# Tuning a minibinder against a bacterial nucleotidyltransferase family protein

The target is a bacterial nucleotidyltransferase family protein: MNPAECIREHMPELRDEYLVSKIGIFGSYARGEANNASDVDVLVEFSRPVDLFHFISLQERLAEILGRKVDLATPRALKPLIKDQILREVLYL

The starting binder is: MRERARVLAAFEARGRVYVAAEDEDGWLYVYTLRRDPRTGEWRPMSRARVAEEEDLSPDELREAFADRITERGLRIAREVFQ

Here is the predicted structure of the unmutated complex.
Amino acid sequence: MNPAECIREHMPELRDEYLVSKIGIFGSYARGEANNASDVDVLVEFSRPVDLFHFISLQERLAEILGRKVDLATPRALKPLIKDQILREVLYL
Amino acid sequence: MRERARVLAAFEARGRVYVAAEDEDGWLYVYTLRRDPRTGEWRPMSRARVAEEEDLSPDELREAFADRITERGLRIAREVFQ
């Protein structure tokens, strides 16, 4: 099952237990360039402020759900030079 | 390709190692490392970028980990990132 389908199957948990308001995939998976060794780049926004260890718990859960390495970011954590490109390519789920 | 980062803090818990680190460009990350059961090597299973809007400097990120830091966690983290 591809990363997007895996995340979508878990959306109620992500929303209700992890406070996710928006979640999307970007990078090689969004561009159709990924292989089985590729990291999954995930962009997330929350319905209310979360602390650092909540964020850590989410990244850990996503890696378990996807069965592969996850690179998690919020839009504000994106490096400025690539932020616009990422926001244009992201596939929100 | 090997990830390069300066380890600020780390701890081991529940079979994982959690690492606060700074990359070469000064961006802050939190990594979760898991031991590969096949090779025994520690490898990142995930990372998250810490935004300045989270109000954490390198020292503040270290302090968020401070009461959890373990020597084994630090040693493992340094082996992975240095």

All structures here are computer models, and their effects on binding are predicted rather than measured.

## The helical face and the strands beside it

The first variant is R16I/F65Y. Binder Arg16 forms salt bridges with target Glu60 and Glu64, and binder Phe65 rests against target Leu52, Phe53 and Ile56. The result is predicted to bind more loosely than the incumbent, the best design so far, which here is the starting binder. No reliable pose emerges. Isoleucine cannot pair with the acids, and tyrosine brings a hydroxyl to a greasy patch, so either change could be responsible.

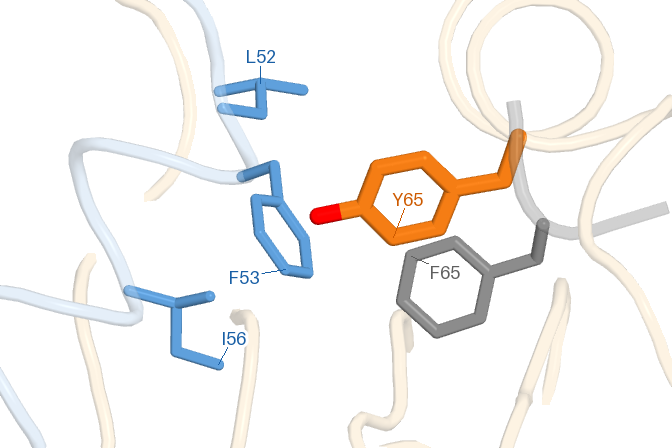
F65Y beside target Leu52, Phe53 and Ile56, with the old side chain in gray, the new one in orange and target residues in blue. Dashes in these pictures mark polar contacts in a single prediction; the text follows the consensus of the predictions, so the two can differ.

Y18W/Y29N replaces binder Tyr18, which lies against target Ile56 and Glu60 and hydrogen-bonds to the latter, and Tyr29, which has no steady contact. The computed outcome is strongly negative for binding, and the placement is uncertain. Tryptophan is bulkier and lacks the hydroxyl, while asparagine may weaken the binder's sheet.

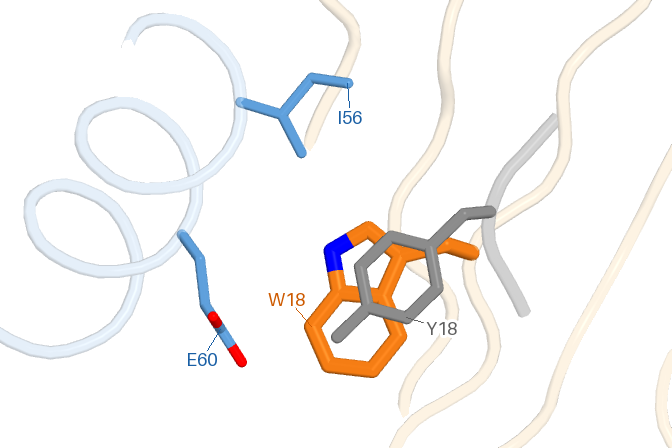
Y18W with target Ile56 and Glu60.

In W27D/M45K, the binder gives up Trp27, which leans on target Lys79 and Pro80, and Met45, whose backbone hydrogen-bonds to that of target Val70. Predicted affinity falls sharply, and the model cannot dock the variant convincingly. Both changes put charges on strands, and aspartate is a poor strand former, but the cause is unresolved.

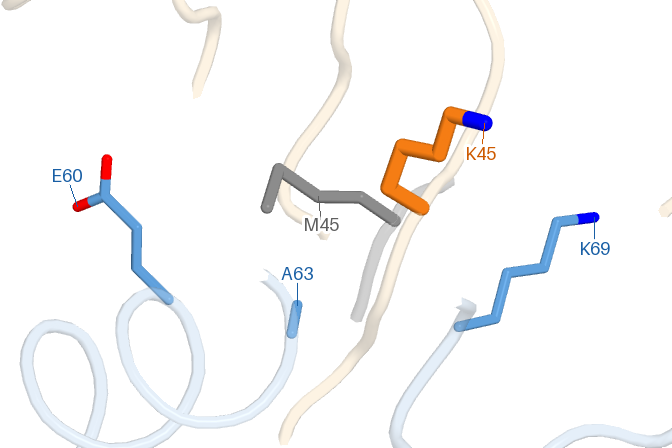
M45K near target Glu60, Ala63 and Lys69.

Y18R/E53D revisits binder Tyr18, the partner of target Ile56 and Glu60, and shortens binder Glu53, which touches target Arg76. In predicted binding, it is a step backward, with no dependable pose. Arginine could pair with Glu60, but it may be a poor substitute for a ring lying over Ile56.

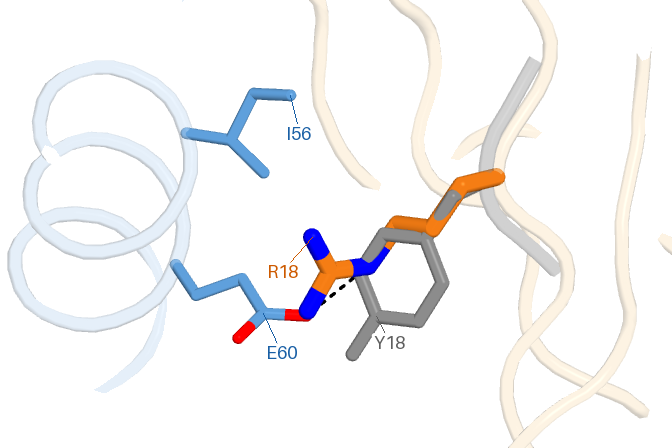
Y18R with target Ile56 and Glu60.

## The strand edge and the loop that follows

Next comes V50A/E53K, in a binder loop where Val50 grazes target Leu52 and Glu53 meets target Arg76. This variant is expected to be a looser binder than the incumbent. Its pose is unresolved, though lysine might repel Arg76 and alanine might leave the loop less supported.

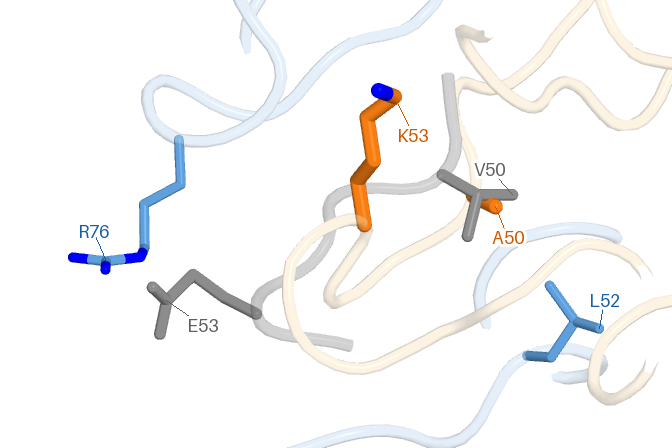
E53K and V50A near target Leu52 and Arg76, with the variant laid onto the earlier design's pose.

M45F/A48L alters the binder strand that pairs with the target. Met45 bonds to target Val70 through the backbone, while Ala48 touches target Phe55 and offers a backbone hydrogen bond to Gln59. The computed effect on binding is negative. Both side chains grow, but without a trustworthy pose there are no contacts to explain the loss.

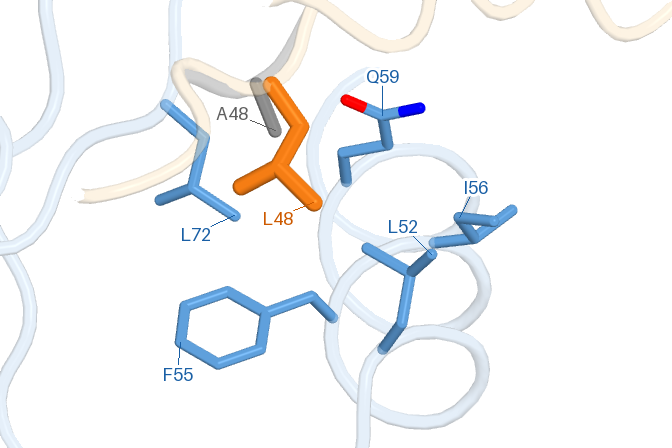
A48L among target Leu52, Phe55, Ile56, Gln59 and Leu72.

A51I/A64M enlarges binder Ala51, which sits against target Arg76 and Ala77, and binder Ala64, which only brushes target Leu52 and Phe53. Modelled affinity decreases relative to the incumbent, and the docking is uncertain. One of these sites may have little room to spare.

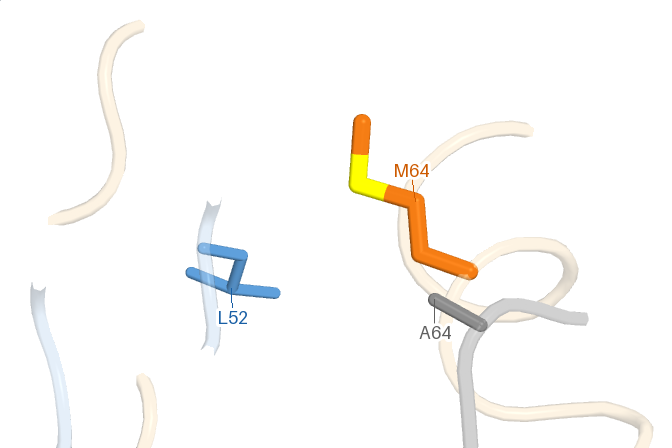
A64M beside target Leu52.

D25Y/A48I removes the salt bridge from binder Asp25 to target Lys79 and replaces binder Ala48, next to target Phe55 and Gln59. The prediction is another setback for binding, again without a settled pose. The missing charge pair or isoleucine's branching close to the backbone could account for it.

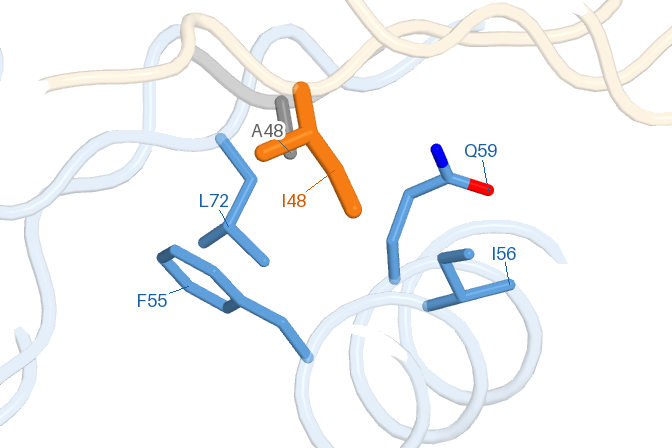
A48I among target Phe55, Ile56, Gln59 and Leu72.

Y31F/E53D trims binder Tyr31, which grazes target Gln59, and binder Glu53, the neighbor of target Arg76. The variant is predicted to bind about as tightly as the incumbent, which stays in place. Phe31 still grazes Gln59, Asp53 has no steady partner, and binder Leu61 loses touch with target Leu52. Since E53D is tolerated here, Y18R looks the likelier culprit in Y18R/E53D.

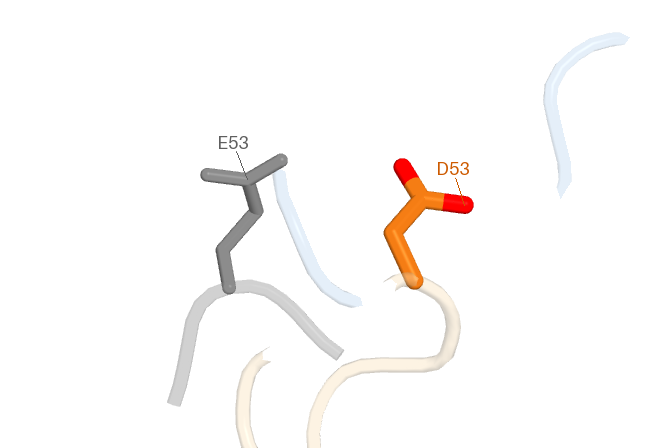
E53D, with the old binder laid onto the new pose and no target residue close enough to draw.

## Around target Phe53, Phe55 and Leu72

E3Q/R68H changes binder Glu3, in faint contact with target Lys69, and binder Arg68, which lies against target Phe53. The calculation comes out negative for binding and gives no firm placement. Histidine may be too short to cover the aromatic ring as arginine does.

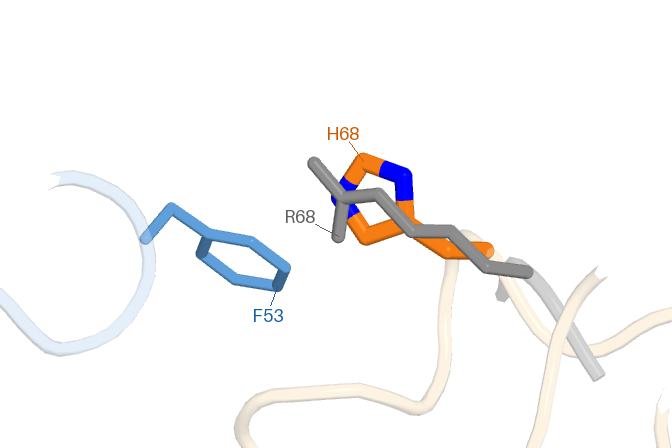
R68H beside target Phe53.

R49K/R68L again replaces binder Arg68 at target Phe53, along with binder Arg49, which touches target Ala77 and pairs with the backbone of Leu72. Expected affinity drops, and the pose is unreliable. Both replacements of Arg68 accompany losses, hinting that its reach or flat charged tip matters, though neither is tested alone.

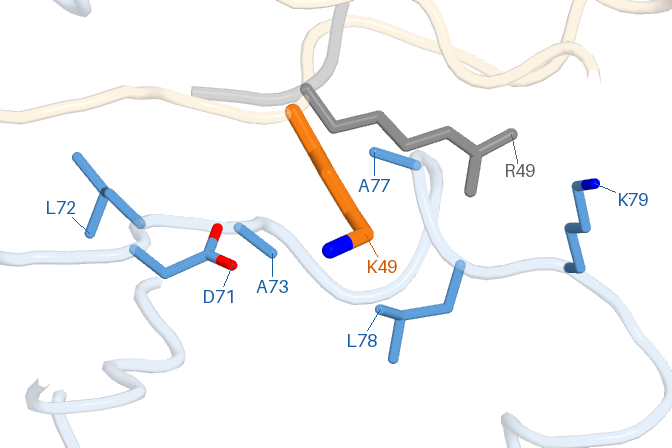
R49K near target Asp71, Leu72, Ala73, Ala77, Leu78 and Lys79.

A48L/E52R changes binder Ala48, beside target Phe55 and Gln59, and binder Glu52, which has no steady contact. In predicted binding, it improves on the incumbent and takes its place. Leu48 keeps the alanine's contacts and also reaches target Leu72, while Arg52 just brushes target Arg76. Binder Arg49 trades target Ala77 for Ala73 and a salt bridge to Asp41, binder Asp55 pairs with target Arg76, and binder Arg47 rests less on target Asp71.

Leucine plausibly fills a hydrophobic gap. Yet it also appears in the weaker M45F/A48L, so either M45F is costly or Leu48 depends on its partner change.

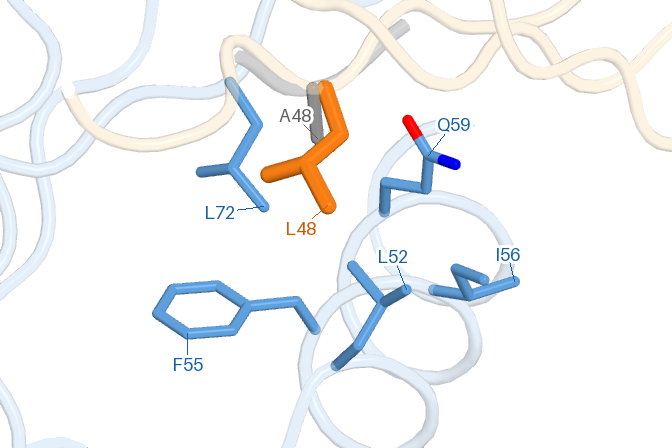
A48L with target Leu52, Phe55, Ile56, Gln59 and Leu72 around it.

## The rim and the surroundings of target Gln59

With Leu48 and Arg52 carried forward, M45E/D55Y replaces binder Met45, backbone-paired with target Val70, and binder Asp55, salt-bridged to target Arg76. The modelled variant binds more loosely than the incumbent. Glu45 only skims target Ala63, Lys69 and Val70, and Tyr55 skims target Leu52. Binder Arg14 gains a salt bridge to target Glu60 as binder Thr32 loses contact with it. Trading backbone pairing and the Arg76 bridge for glancing contacts probably costs more than Arg14 recovers.

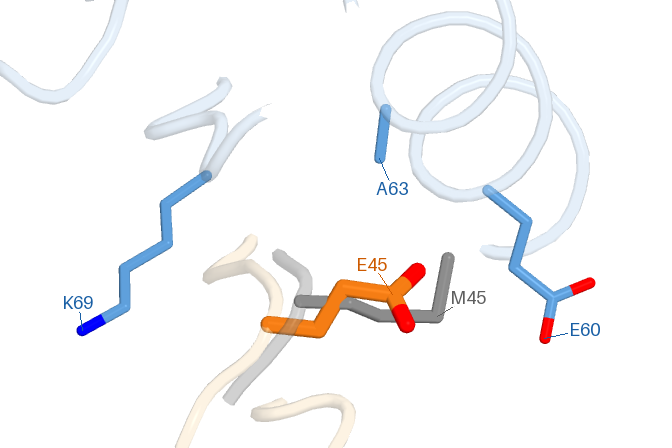
M45E near target Glu60, Ala63 and Lys69.

E41R/E53Y changes binder Glu41 and Glu53, neither of which holds a steady contact in the incumbent. The computed outcome is negative for binding. Neither new side chain finds a lasting partner, so the contacts do not explain the decline.

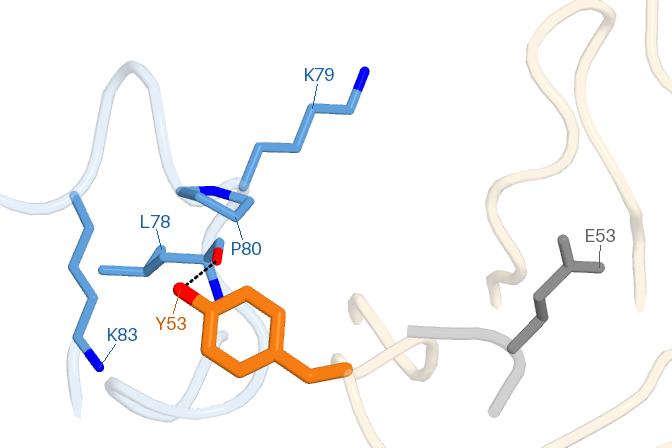
E53Y near target Leu78, Lys79, Pro80 and Lys83, with the old binder laid onto the new pose.

T32I/E53Y pairs the same loop change with one at binder Thr32, which hydrogen-bonds to target Gln59 and touches Glu60. Predicted affinity increases, making this the incumbent. Ile32 lies against Gln59 and Glu60, while Tyr53 remains unengaged. Binder Arg14 forms a salt bridge to Glu60, binder Arg16 settles against that same residue, and binder Leu48 swaps its backbone bond to Gln59 for close packing.

Isoleucine suits a strand and can cover the aliphatic stems of these polar target residues. That makes T32I the more plausible contributor, although it is never tested alone.

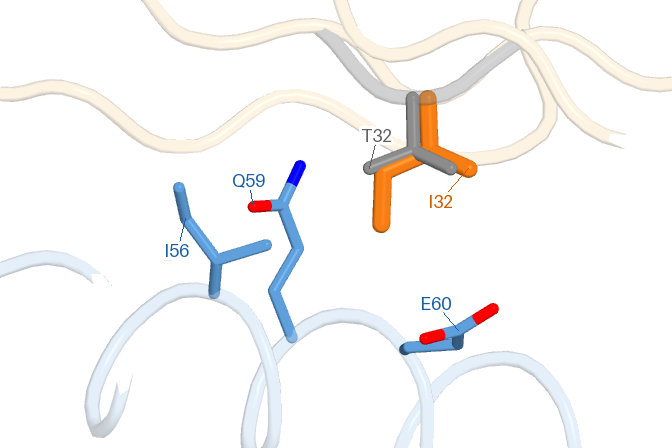
T32I with target Ile56, Gln59 and Glu60.

V30F/A64L enlarges binder Val30, which sits on target Ile56 and bonds to Gln59 through its backbone, and binder Ala64, at the fringe of target Leu52 and Phe53. For predicted binding, this is a large step backward. The pose shifts, with Phe30 meeting target Leu52, Phe53 and Ile56, and Leu64 meeting Leu52. Binder Ile32, Met45 and Arg47 pick up contacts, but the binder's salt bridges from Arg14 to target Glu60 and from Arg16 to target Glu64 disappear. The extra bulk probably pushes the binder out of a better fit.

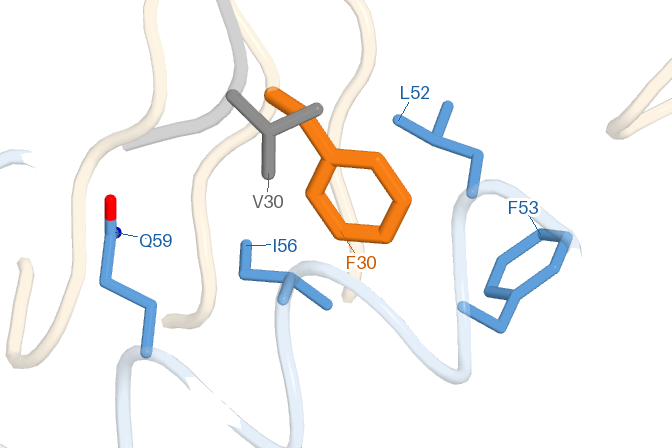
V30F against target Leu52, Phe53, Ile56 and Gln59.

W27E/M45W replaces binder Trp27, on target Lys79 and Pro80, and binder Met45, backbone-paired with target Val70. The result is predicted to be a tighter binder than the incumbent and replaces it. Glu27 has no steady contact, and Trp45 merely grazes target Lys69.

The pose shifts, so that binder Leu48 reaches target Ile56, binder Arg52 forms a salt bridge with target Asp71, and the backbone of binder Arg47, rather than Val30, bonds to target Gln59. Binder Arg14 loses its bridge to target Glu60, and binder Arg16 packs less against it. The gain seems to come from this reseating. W27D/M45K fares very differently at the same positions, but both the side chains and the background differ, so no simple rule follows.

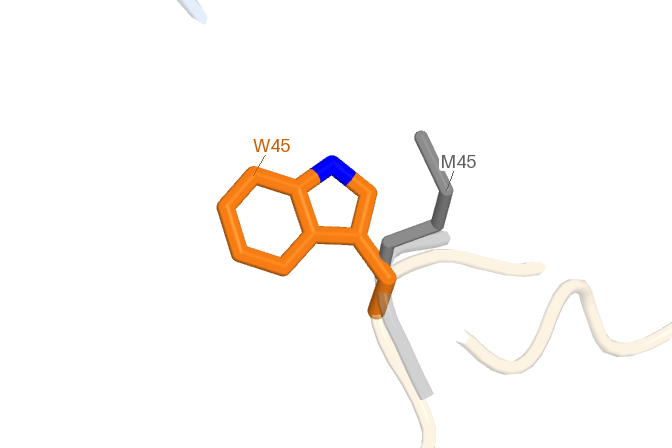
M45W, with the old binder laid onto the new pose and no target residue near enough to show.

## What this target wants from a binder

The best design overall carries W27E/T32I/M45W/A48L/E52R/E53Y and is predicted to bind far better than the start, with a confidently modelled interface: MRERARVLAAFEARGRVYVAAEDEDGELYVYILRRDPRTGEWRPWSRLRVARYEDLSPDELREAFADRITERGLRIAREVFQ

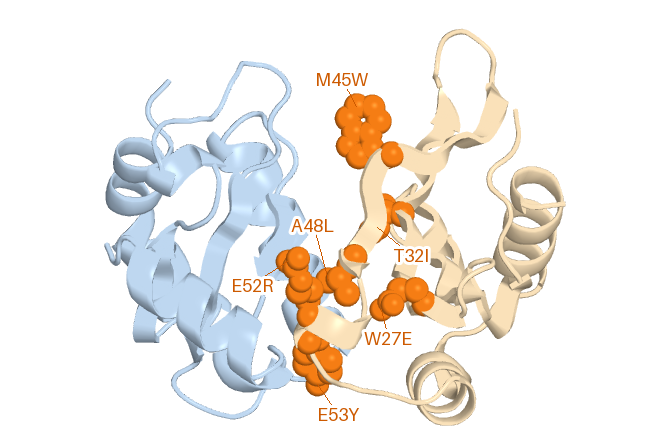
The whole final complex, with the target in pale blue, the binder in pale orange and side chains that differ from the start as orange spheres.

The predictions favor well-fitted cover for the target's hydrophobic helical face. Binder Phe11, Phe65 and Arg68 gather around target Phe53. A compact Val30 and the ring of Tyr18 cover target Ile56, and Leu48 spans target Phe55, Ile56 and Gln59. Binder Tyr53, unengaged when introduced, ends up against target Val50, Asp51, Leu52 and Phe55, hydrogen-bonding to the backbone of Val50 and Leu52. A ring with a polar tip appears to suit that spot in the final pose.

Around this patch, the models favor arginines facing the target's acids. Binder Arg16 pairs with target Glu60 and Glu64, and binder Tyr18 also hydrogen-bonds to Glu60. Binder Arg52 pairs with target Asp71, touches Ala73 and makes a backbone bond with Thr74, while the backbone of binder Arg47 holds target Gln59.

The predictions argue against replacing binder Arg16, Tyr18, Phe65 or Arg68, and against adding bulk at binder positions 30 and 64, although all of this evidence comes from paired changes. The original contacts of binder Trp27 and Met45 appear dispensable when the binder can reseat itself on the hydrophobic patch.